The target is a dehydrogenase from Paenibacillus.

Target sequence: MHGKHQTALPTPRKIRRGCSKELYRTIKRLGVYIPEDLLKEGEALYYKKVIADLLWIGENNSNRKLLADWWDKEVGPELAELWGLDTEALCKAFRAAFGG

Starting minibinder, 90 residues: ESPREKLKRYLQIQIEVALESENPEKLYGEFQKSFKEMAKAGKNSPSFKRYFFGPDYGGSGEEMFQEMMRMQEEALEAFLKRLAAKRAAQ

Modelled complex:
């Protein structure tokens, strides 16, 4: 267990990479294929949502259930519509992948 | 890092991300609205004040709110200046 790091906010590039990795793990868990162009659009959508709420996310980053609830509300519906997926299935996949 | 340095860093991130977007004004407007809503919600929250301004900050919630609004105004001015400079360089 490493000590708590209340350091400077991550760079935009690091945030973007994190968003990409989180979506990859989520769709891998669902077992679905997303075409590259749609995947990039979804990553951009998620990235903008994370930037908009970055301070709140940072404040609550240790509360996995609360972060998954946020994702259910703010990310999942739009992303599922973009990718043509069932919203509930997508949200459950994210929550399961990240302990929410 | 100090909590207020974190707020300034966040505002810079918003500017940088918006400037790289397809519609910088629209996205920055959305970020600005989100920041103002957060500041408004936090105005009467002692835990918000402690987290974002630190345990040693002696100002009231109203003083904190006004400081956050000043930060947002400065960030908007910086965004518009950088956007104009970017467009002039093309």
């Amino acid at each position: 267990m490493h000590g708590k790091h209340q350091t400077a906010l991550p760079t935009p590039r690091k945030i973007r990479r994190g968003c990409s990795k989180e979506l990859y793990r989520t769709i891998k868990r669902l077992g679905v294929y997303i075409p590259e162009d749609l995947l990039k659009e979804g990553e951009a959508l998620y990235y903008k949502k994370v930037i908009a709420d970055l301070l709140w996310i940072g404040e609550n980053n240790s509360n996995r259930k609360l972060l998954a609830d946020w994702w259910d509300k703010e990310v999942g519906p739009e992303l599922a519509e973009l990718w043509g997926l069932d919203t509930e299935a997508l949200c459950k996949a994210f929550r399961a992948a990240f302990g929410g | 890092e100090s909590p207020r340095e974190k707020l300034k860093r966040y505002l810079q991130i918003q500017i940088e991300v918006a400037l790289e977007s397809e519609n910088p004004e629209k996205l920055y407007g959305e970020f600005q609205k989100s920041f103002k809503e957060m500041a408004k919600a936090g105005k009467n929250s002692p835990s918000f004040k402690r987290y974002f301004f630190g345990p040693d900050y002696g100002g009231s919630g109203e003083e904190m709110f006004q400081e956050m609004m000043r930060m947002q105004e400065e960030a908007l001015e910086a965004f518009l200046k950088r956007l104009a400079a970017k467009r002039a360089a093309q």

Every structure and binding verdict here is a computed prediction, not a measurement.

The first mutant changes binder Tyr10 to Glu, which the calculations indicate strongly disfavors complex formation. In the starting design, our initial parent, this helix 1 tyrosine lies against target Leu54 and Leu55 and hydrogen bonds to the backbone of target Ile51 and Ala52. The mutant cannot be placed reliably, probably because a charged carboxylate is a poor partner for those leucines.

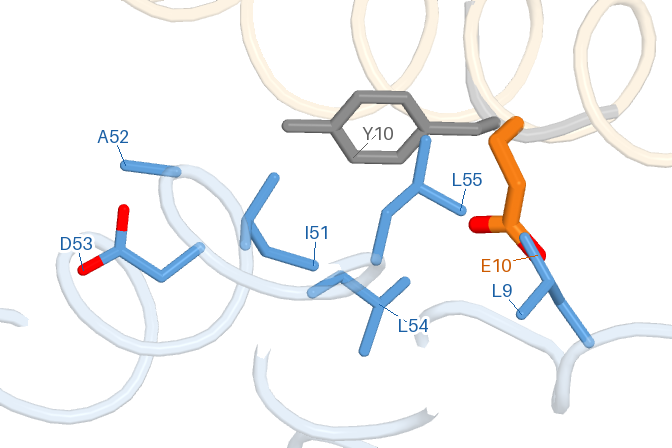
Binder Tyr10 (gray) to Glu (orange), overlaid on the parent's pose, with target residues including Ile51, Ala52, Leu54 and Leu55 in blue. In every panel, a dashed line is a polar contact in that particular model; a bond that most other predictions lack is treated as absent in the text.

Changing binder Glu1 to Arg, Ile13 to Val and Tyr51 to Phe is predicted to make it bind worse. In the parent, Ile13 on helix 1 meets target Leu9, Pro12 and Ile51, Tyr51 on helix 3 rests on target Glu59, and Glu1 only grazes the target. Valine may underfill the nonpolar site, but with three substitutions and no dependable model, the cause stays open.

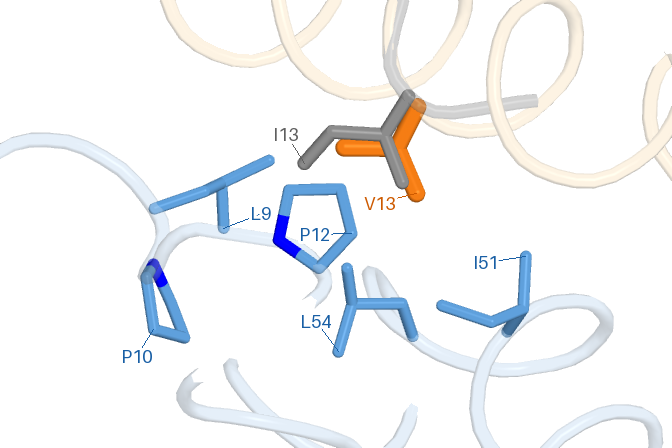
Binder Ile13 to Val on the parent's pose, with target Leu9, Pro12 and Ile51.

Judged against the parent, binder Lys6 to Tyr, Glu16 to Pro and Phe31 to Leu confer greatly diminished predicted binding. Lys6 originally touches target Leu9 and Leu55, and Phe31 on helix 2 covers target Ile51 and Ala52. No clear bound arrangement emerges. Although Glu16 hardly reaches the target, a proline there could distort helix 1.

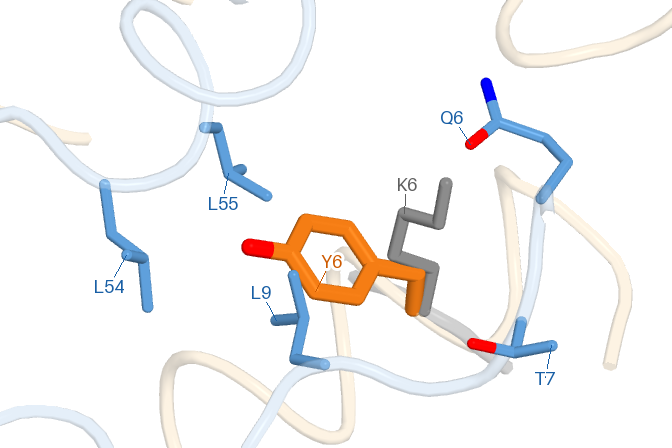
Binder Lys6 to Tyr on the parent's pose, with target Gln6, Leu9 and Leu55.

The calculations indicate that binder Glu1 to Lys, Tyr10 to Glu and Glu16 to Asp together strongly disfavor the complex. Its geometry is again uncertain. Positions 1 and 16 are peripheral, and Tyr10 to Glu does similar damage alone, making it the likely cause.

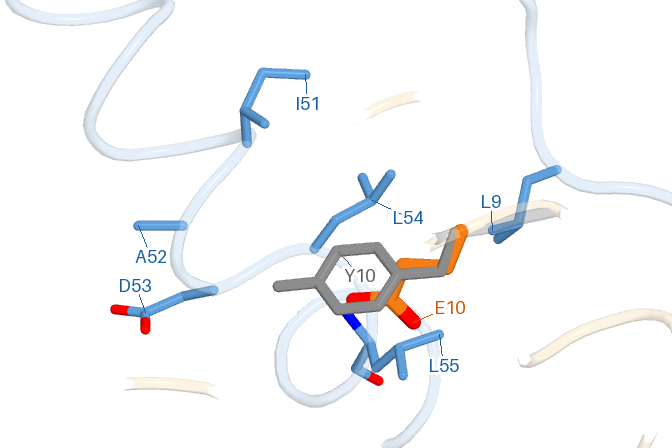
Binder Tyr10 to Glu on the parent's pose, with target Leu9 and Ile51 through Leu55.

Binder Ser34 to Arg is predicted to make the design bind far better. The serine, on helix 2, hydrogen bonds to the backbone of target Ala52. Arginine lies against that alanine and reaches target Asp53, forming a salt bridge that plausibly drives the gain. Elsewhere, binder Leu7 and Phe35 pick up target Leu55, and binder Gln14 bonds to the backbone of target Ile51, while binder Tyr10 loses its hydrogen bonds. This mutant becomes the parent.

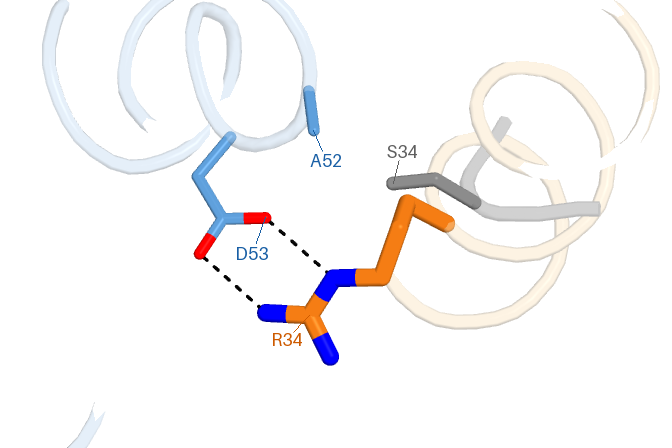
Binder Ser34 to Arg, with target Ala52 and Asp53.

Against this new parent, binder Glu1 to His, Tyr10 to Glu and Glu16 to Asp confer diminished predicted binding. Glu10 still meets target Leu54 and Leu55 and bonds to the latter's backbone, but gives up target Leu9. Neither His1 nor Asp16 holds a contact. The hydrogen bond apparently does not repay the cost of putting a charge among leucines.

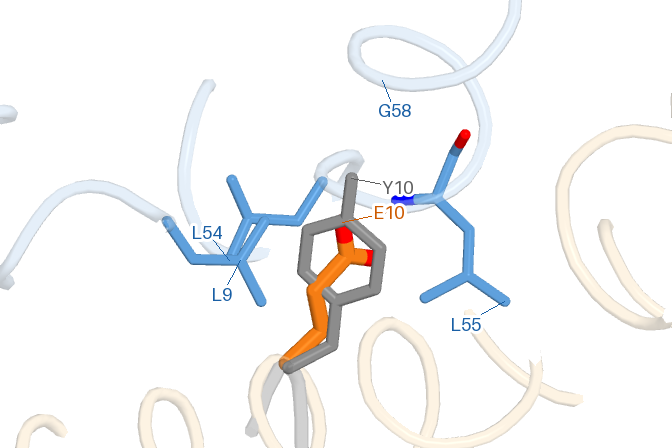
Binder Tyr10 to Glu, with target Leu9, Leu54, Leu55 and Gly58.

Next come binder Arg9 to Glu, Phe31 to Ala and Arg34 to Ile, which strongly disfavor association in the calculations. In the parent, Arg9 leans on target Leu9, Phe31 covers target Ile51 and Ala52, and Arg34 pairs with target Asp53. The mutant has no trustworthy placement. Removing either the aromatic ring or the salt bridge could contribute.

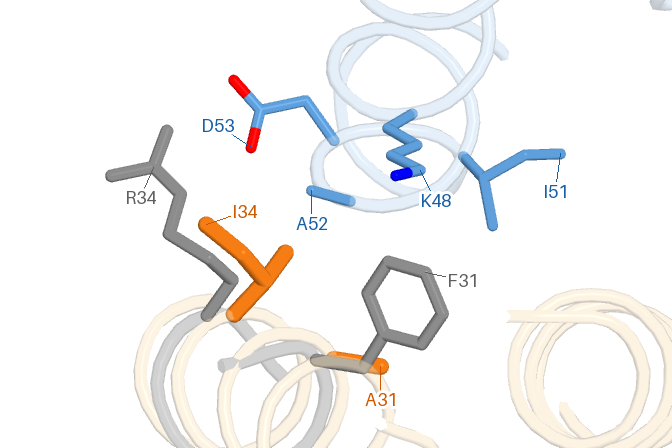
Binder Arg34 to Ile and Phe31 to Ala on the parent's pose, with target Lys48, Ile51, Ala52 and Asp53.

With Arg9 to Leu, Phe48 to Asn and Tyr51 to Asn, the binder is expected to bind about as before. Leucine keeps the arginine's contact with target Leu9. On helix 3, the asparagines let go of target Gly58 and Glu59, and binder Ser47 loses its hydrogen bond to that glutamate. These contacts seem to matter little, unless the leucine offsets their loss. The parent is kept.

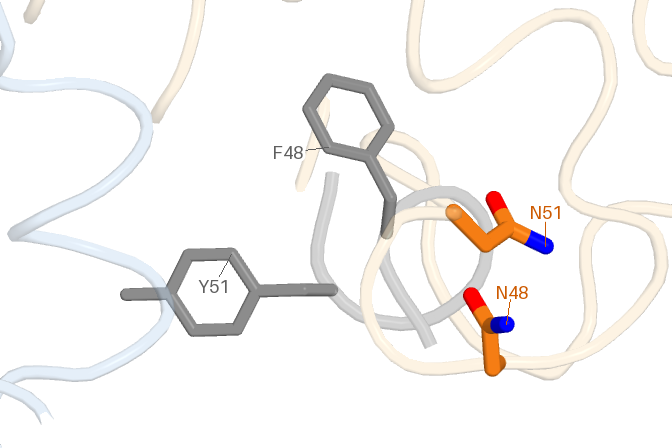
Binder Tyr51 to Asn and Phe48 to Asn, with the parent overlaid on the mutant's pose and no target residue near enough to draw.

Relative to the parent, binder Glu1 to Gln confers weaker modelled binding. The terminal glutamate only brushes target Thr7, Ala8 and Leu9, whereas glutamine adds a hydrogen bond to that leucine's backbone. The contacts do not explain this result.

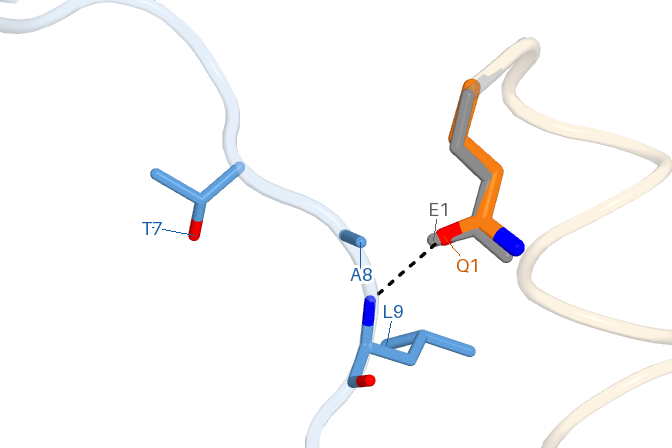
Binder Glu1 to Gln, with target Thr7, Ala8 and Leu9.

The calculations indicate that binder Ile13 to Thr strongly disfavors complex formation. Isoleucine nestles among target Leu9, Pro12, Ile51 and Leu54, and threonine only skims them. A smaller, more polar side chain presumably leaves this hydrophobic site poorly filled, which also fits the decline of the earlier mutant containing Val13.

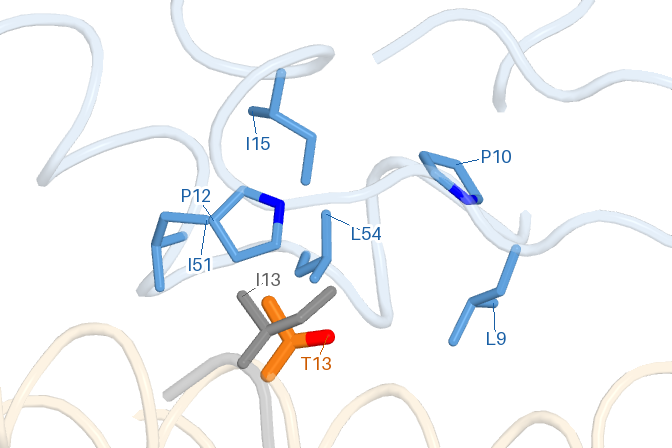
Binder Ile13 to Thr, with target Leu9, Pro12, Ile51 and Leu54.

Binder Tyr10 to Trp with Phe48 to Ile is predicted to make the design bind worse. Tryptophan spreads across target Ala52 through Leu55 and bonds to the backbone of target Ile51, but leaves target Leu9. Ile48 drops target Glu59, which now pairs with binder Lys6. Since an earlier mutant tolerates losing the helix 3 contacts, the bulky indole is the likelier culprit, though it is not tested alone.

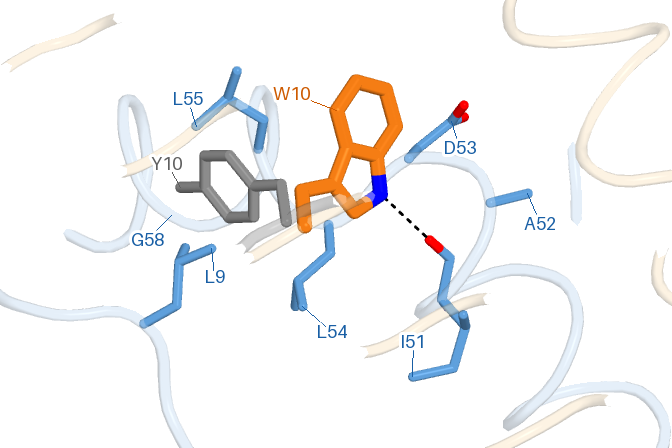
Binder Tyr10 to Trp, with target Leu9, Ile51 through Leu55, and Gly58.

Compared with the parent, binder Phe48 to Tyr confers essentially no change in predicted binding. Phenylalanine rests on target Glu59 and bonds to it through its own backbone, while tyrosine only grazes target Trp56 and Glu59. Other contacts shift both ways. This edge of the interface looks permissive, and the parent stays.

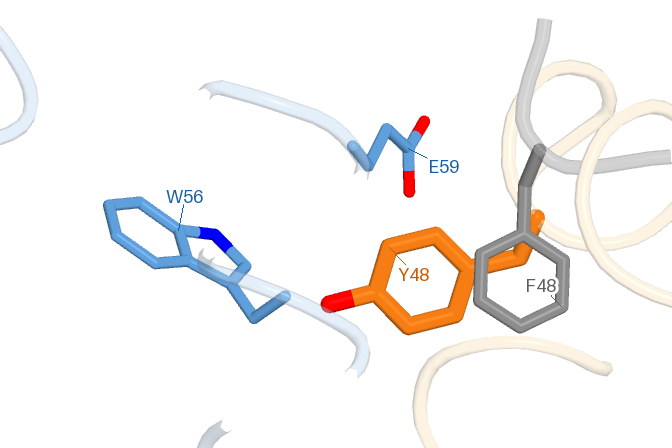
Binder Phe48 to Tyr, with target Trp56 and Glu59.

Binder Leu27 to Glu strongly disfavors the complex, according to the calculations. The helix 2 leucine sits against target Lys48, so a salt bridge might seem within reach, yet no convincing pose results. Leucine probably suits the hydrocarbon stem of the lysine, where a carboxylate would be costly to bury.

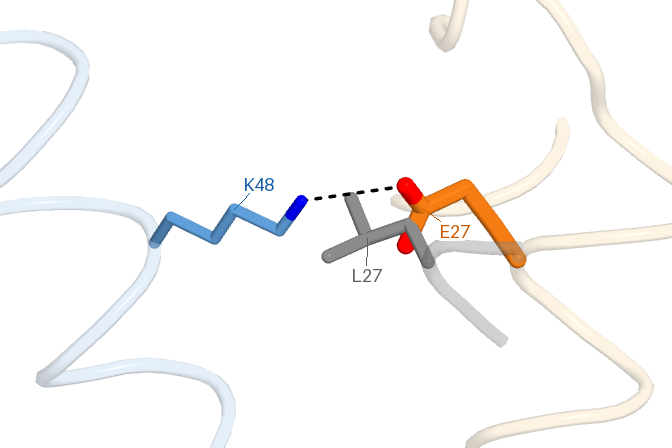
Binder Leu27 to Glu, with target Lys48.

Changing Lys6 to Glu is predicted to make the binder bind far worse. On helix 1, lysine lightly touches target Gln6 and Leu9, and glutamate is just as marginal against target Ala8 and Leu9. Binder Ser47 also loses its bond to target Glu59. These small shifts do not account for so large a drop, although the charge reversal might act at longer range.

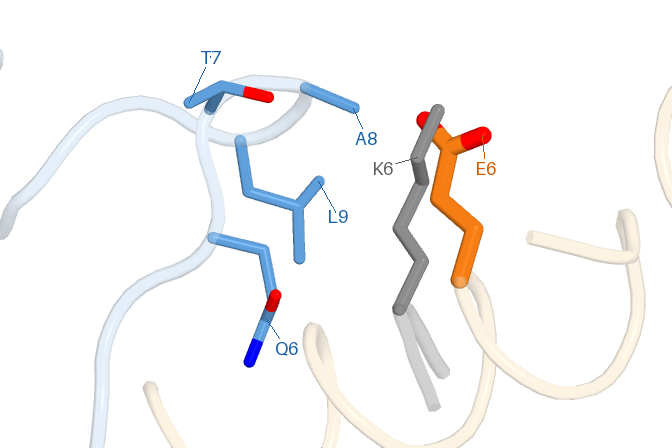
Binder Lys6 to Glu, with target Gln6 through Leu9.

Judged against the parent, binder Ser21 to Asp and Phe35 to Ala confer improved predicted binding. The loop serine has no lasting contact, but aspartate forms a salt bridge with target Lys48. Ala35 on helix 2 largely releases target Leu55, and binder Tyr10 gains target Gly58. A loop may present an acid to the lysine's tip better than position 27 can, though neither substitution is isolated. Both are carried forward.

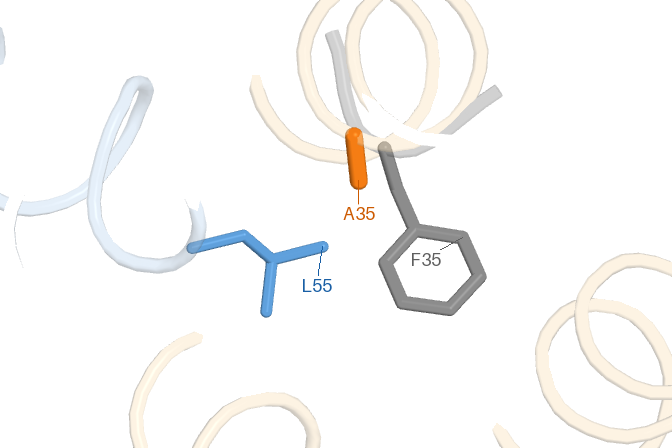
Binder Phe35 to Ala, with target Leu55.

The calculations indicate that binder Gln14 to Trp and Phe31 to Trp disfavor complex formation. Trp14 loses the glutamine's hydrogen bond to the backbone of target Ile51. Trp31 retains target Ile51 and Ala52 and adds a bond to the backbone of target Lys48. Binder Tyr10 regains its hydrogen bonds but loses target Leu9 and Gly58, and binder Ile13 loses target Leu54, suggesting that the larger rings nudge helix 1 out of place.

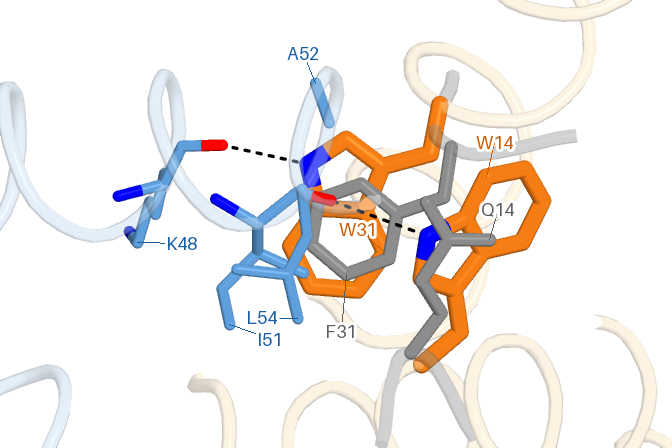
Binder Phe31 to Trp and Gln14 to Trp, with target Lys48, Ile51, Ala52 and Leu54.

Binder Glu1 to Gln, Tyr10 to Ile and Met38 to Arg are predicted to make the design bind better. Ile10 keeps target Leu9, Leu54 and Leu55 without an aromatic ring. On helix 2, Met38 touches target Asp53 and Trp56, whereas arginine forms a salt bridge with that aspartate and lies along target Leu55 and Trp56. Gln1 has no stable contact and is unfavorable alone in an earlier parent, so the gain probably comes from one or both of the others. All three are kept.

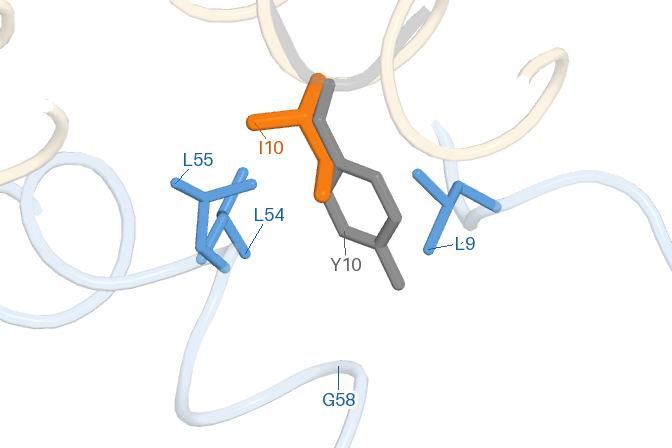
Binder Tyr10 to Ile, with target Leu9, Leu54, Leu55 and Gly58.

This last mutant is the best of the series, with a confidently modelled interface and far better predicted binding than the start. It carries Glu1 to Gln, Tyr10 to Ile, Ser21 to Asp, Ser34 to Arg, Phe35 to Ala and Met38 to Arg.

Final sequence: QSPREKLKRILQIQIEVALEDENPEKLYGEFQKRAKERAKAGKNSPSFKRYFFGPDYGGSGEEMFQEMMRMQEEALEAFLKRLAAKRAAQ

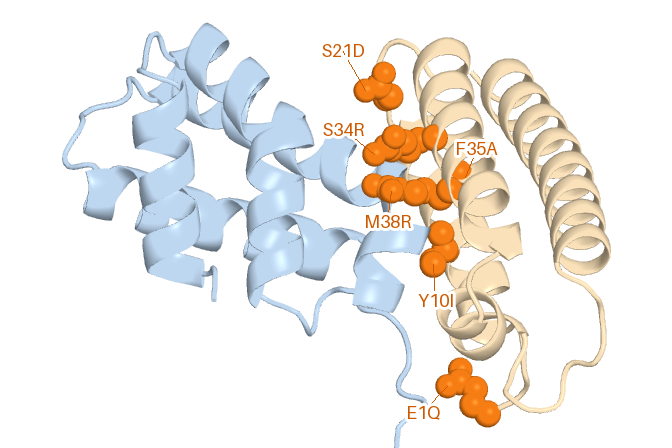
The whole final complex, with the target pale blue, the binder pale orange and side chains that differ from the start as orange spheres.

For this target, the predictions favor a nonpolar binder face over target Leu9, Pro12, Ile51, Ala52, Leu54 and Leu55. Binder Ile13 and an isoleucine or tyrosine at position 10 appear central, supported by Val17, Phe31 and the hydrogen bond from Gln14. Around that face they favor complementary charges: above all binder Arg34, which pairs with target Asp53 and, in the final model, Glu74. Binder Arg38 near target Asp53 and binder Asp21 near target Lys48 fit the same pattern, though each is tested only in combination. Binder positions 48 and 51 look more forgiving.

The predictions argue against glutamate in place of binder Lys6, Tyr10 or Leu27, against a smaller or polar residue at position 13 and, less certainly, against tryptophan at positions 10, 14 and 31. They favor adding salt bridges at the rim while leaving the central hydrophobic packing intact.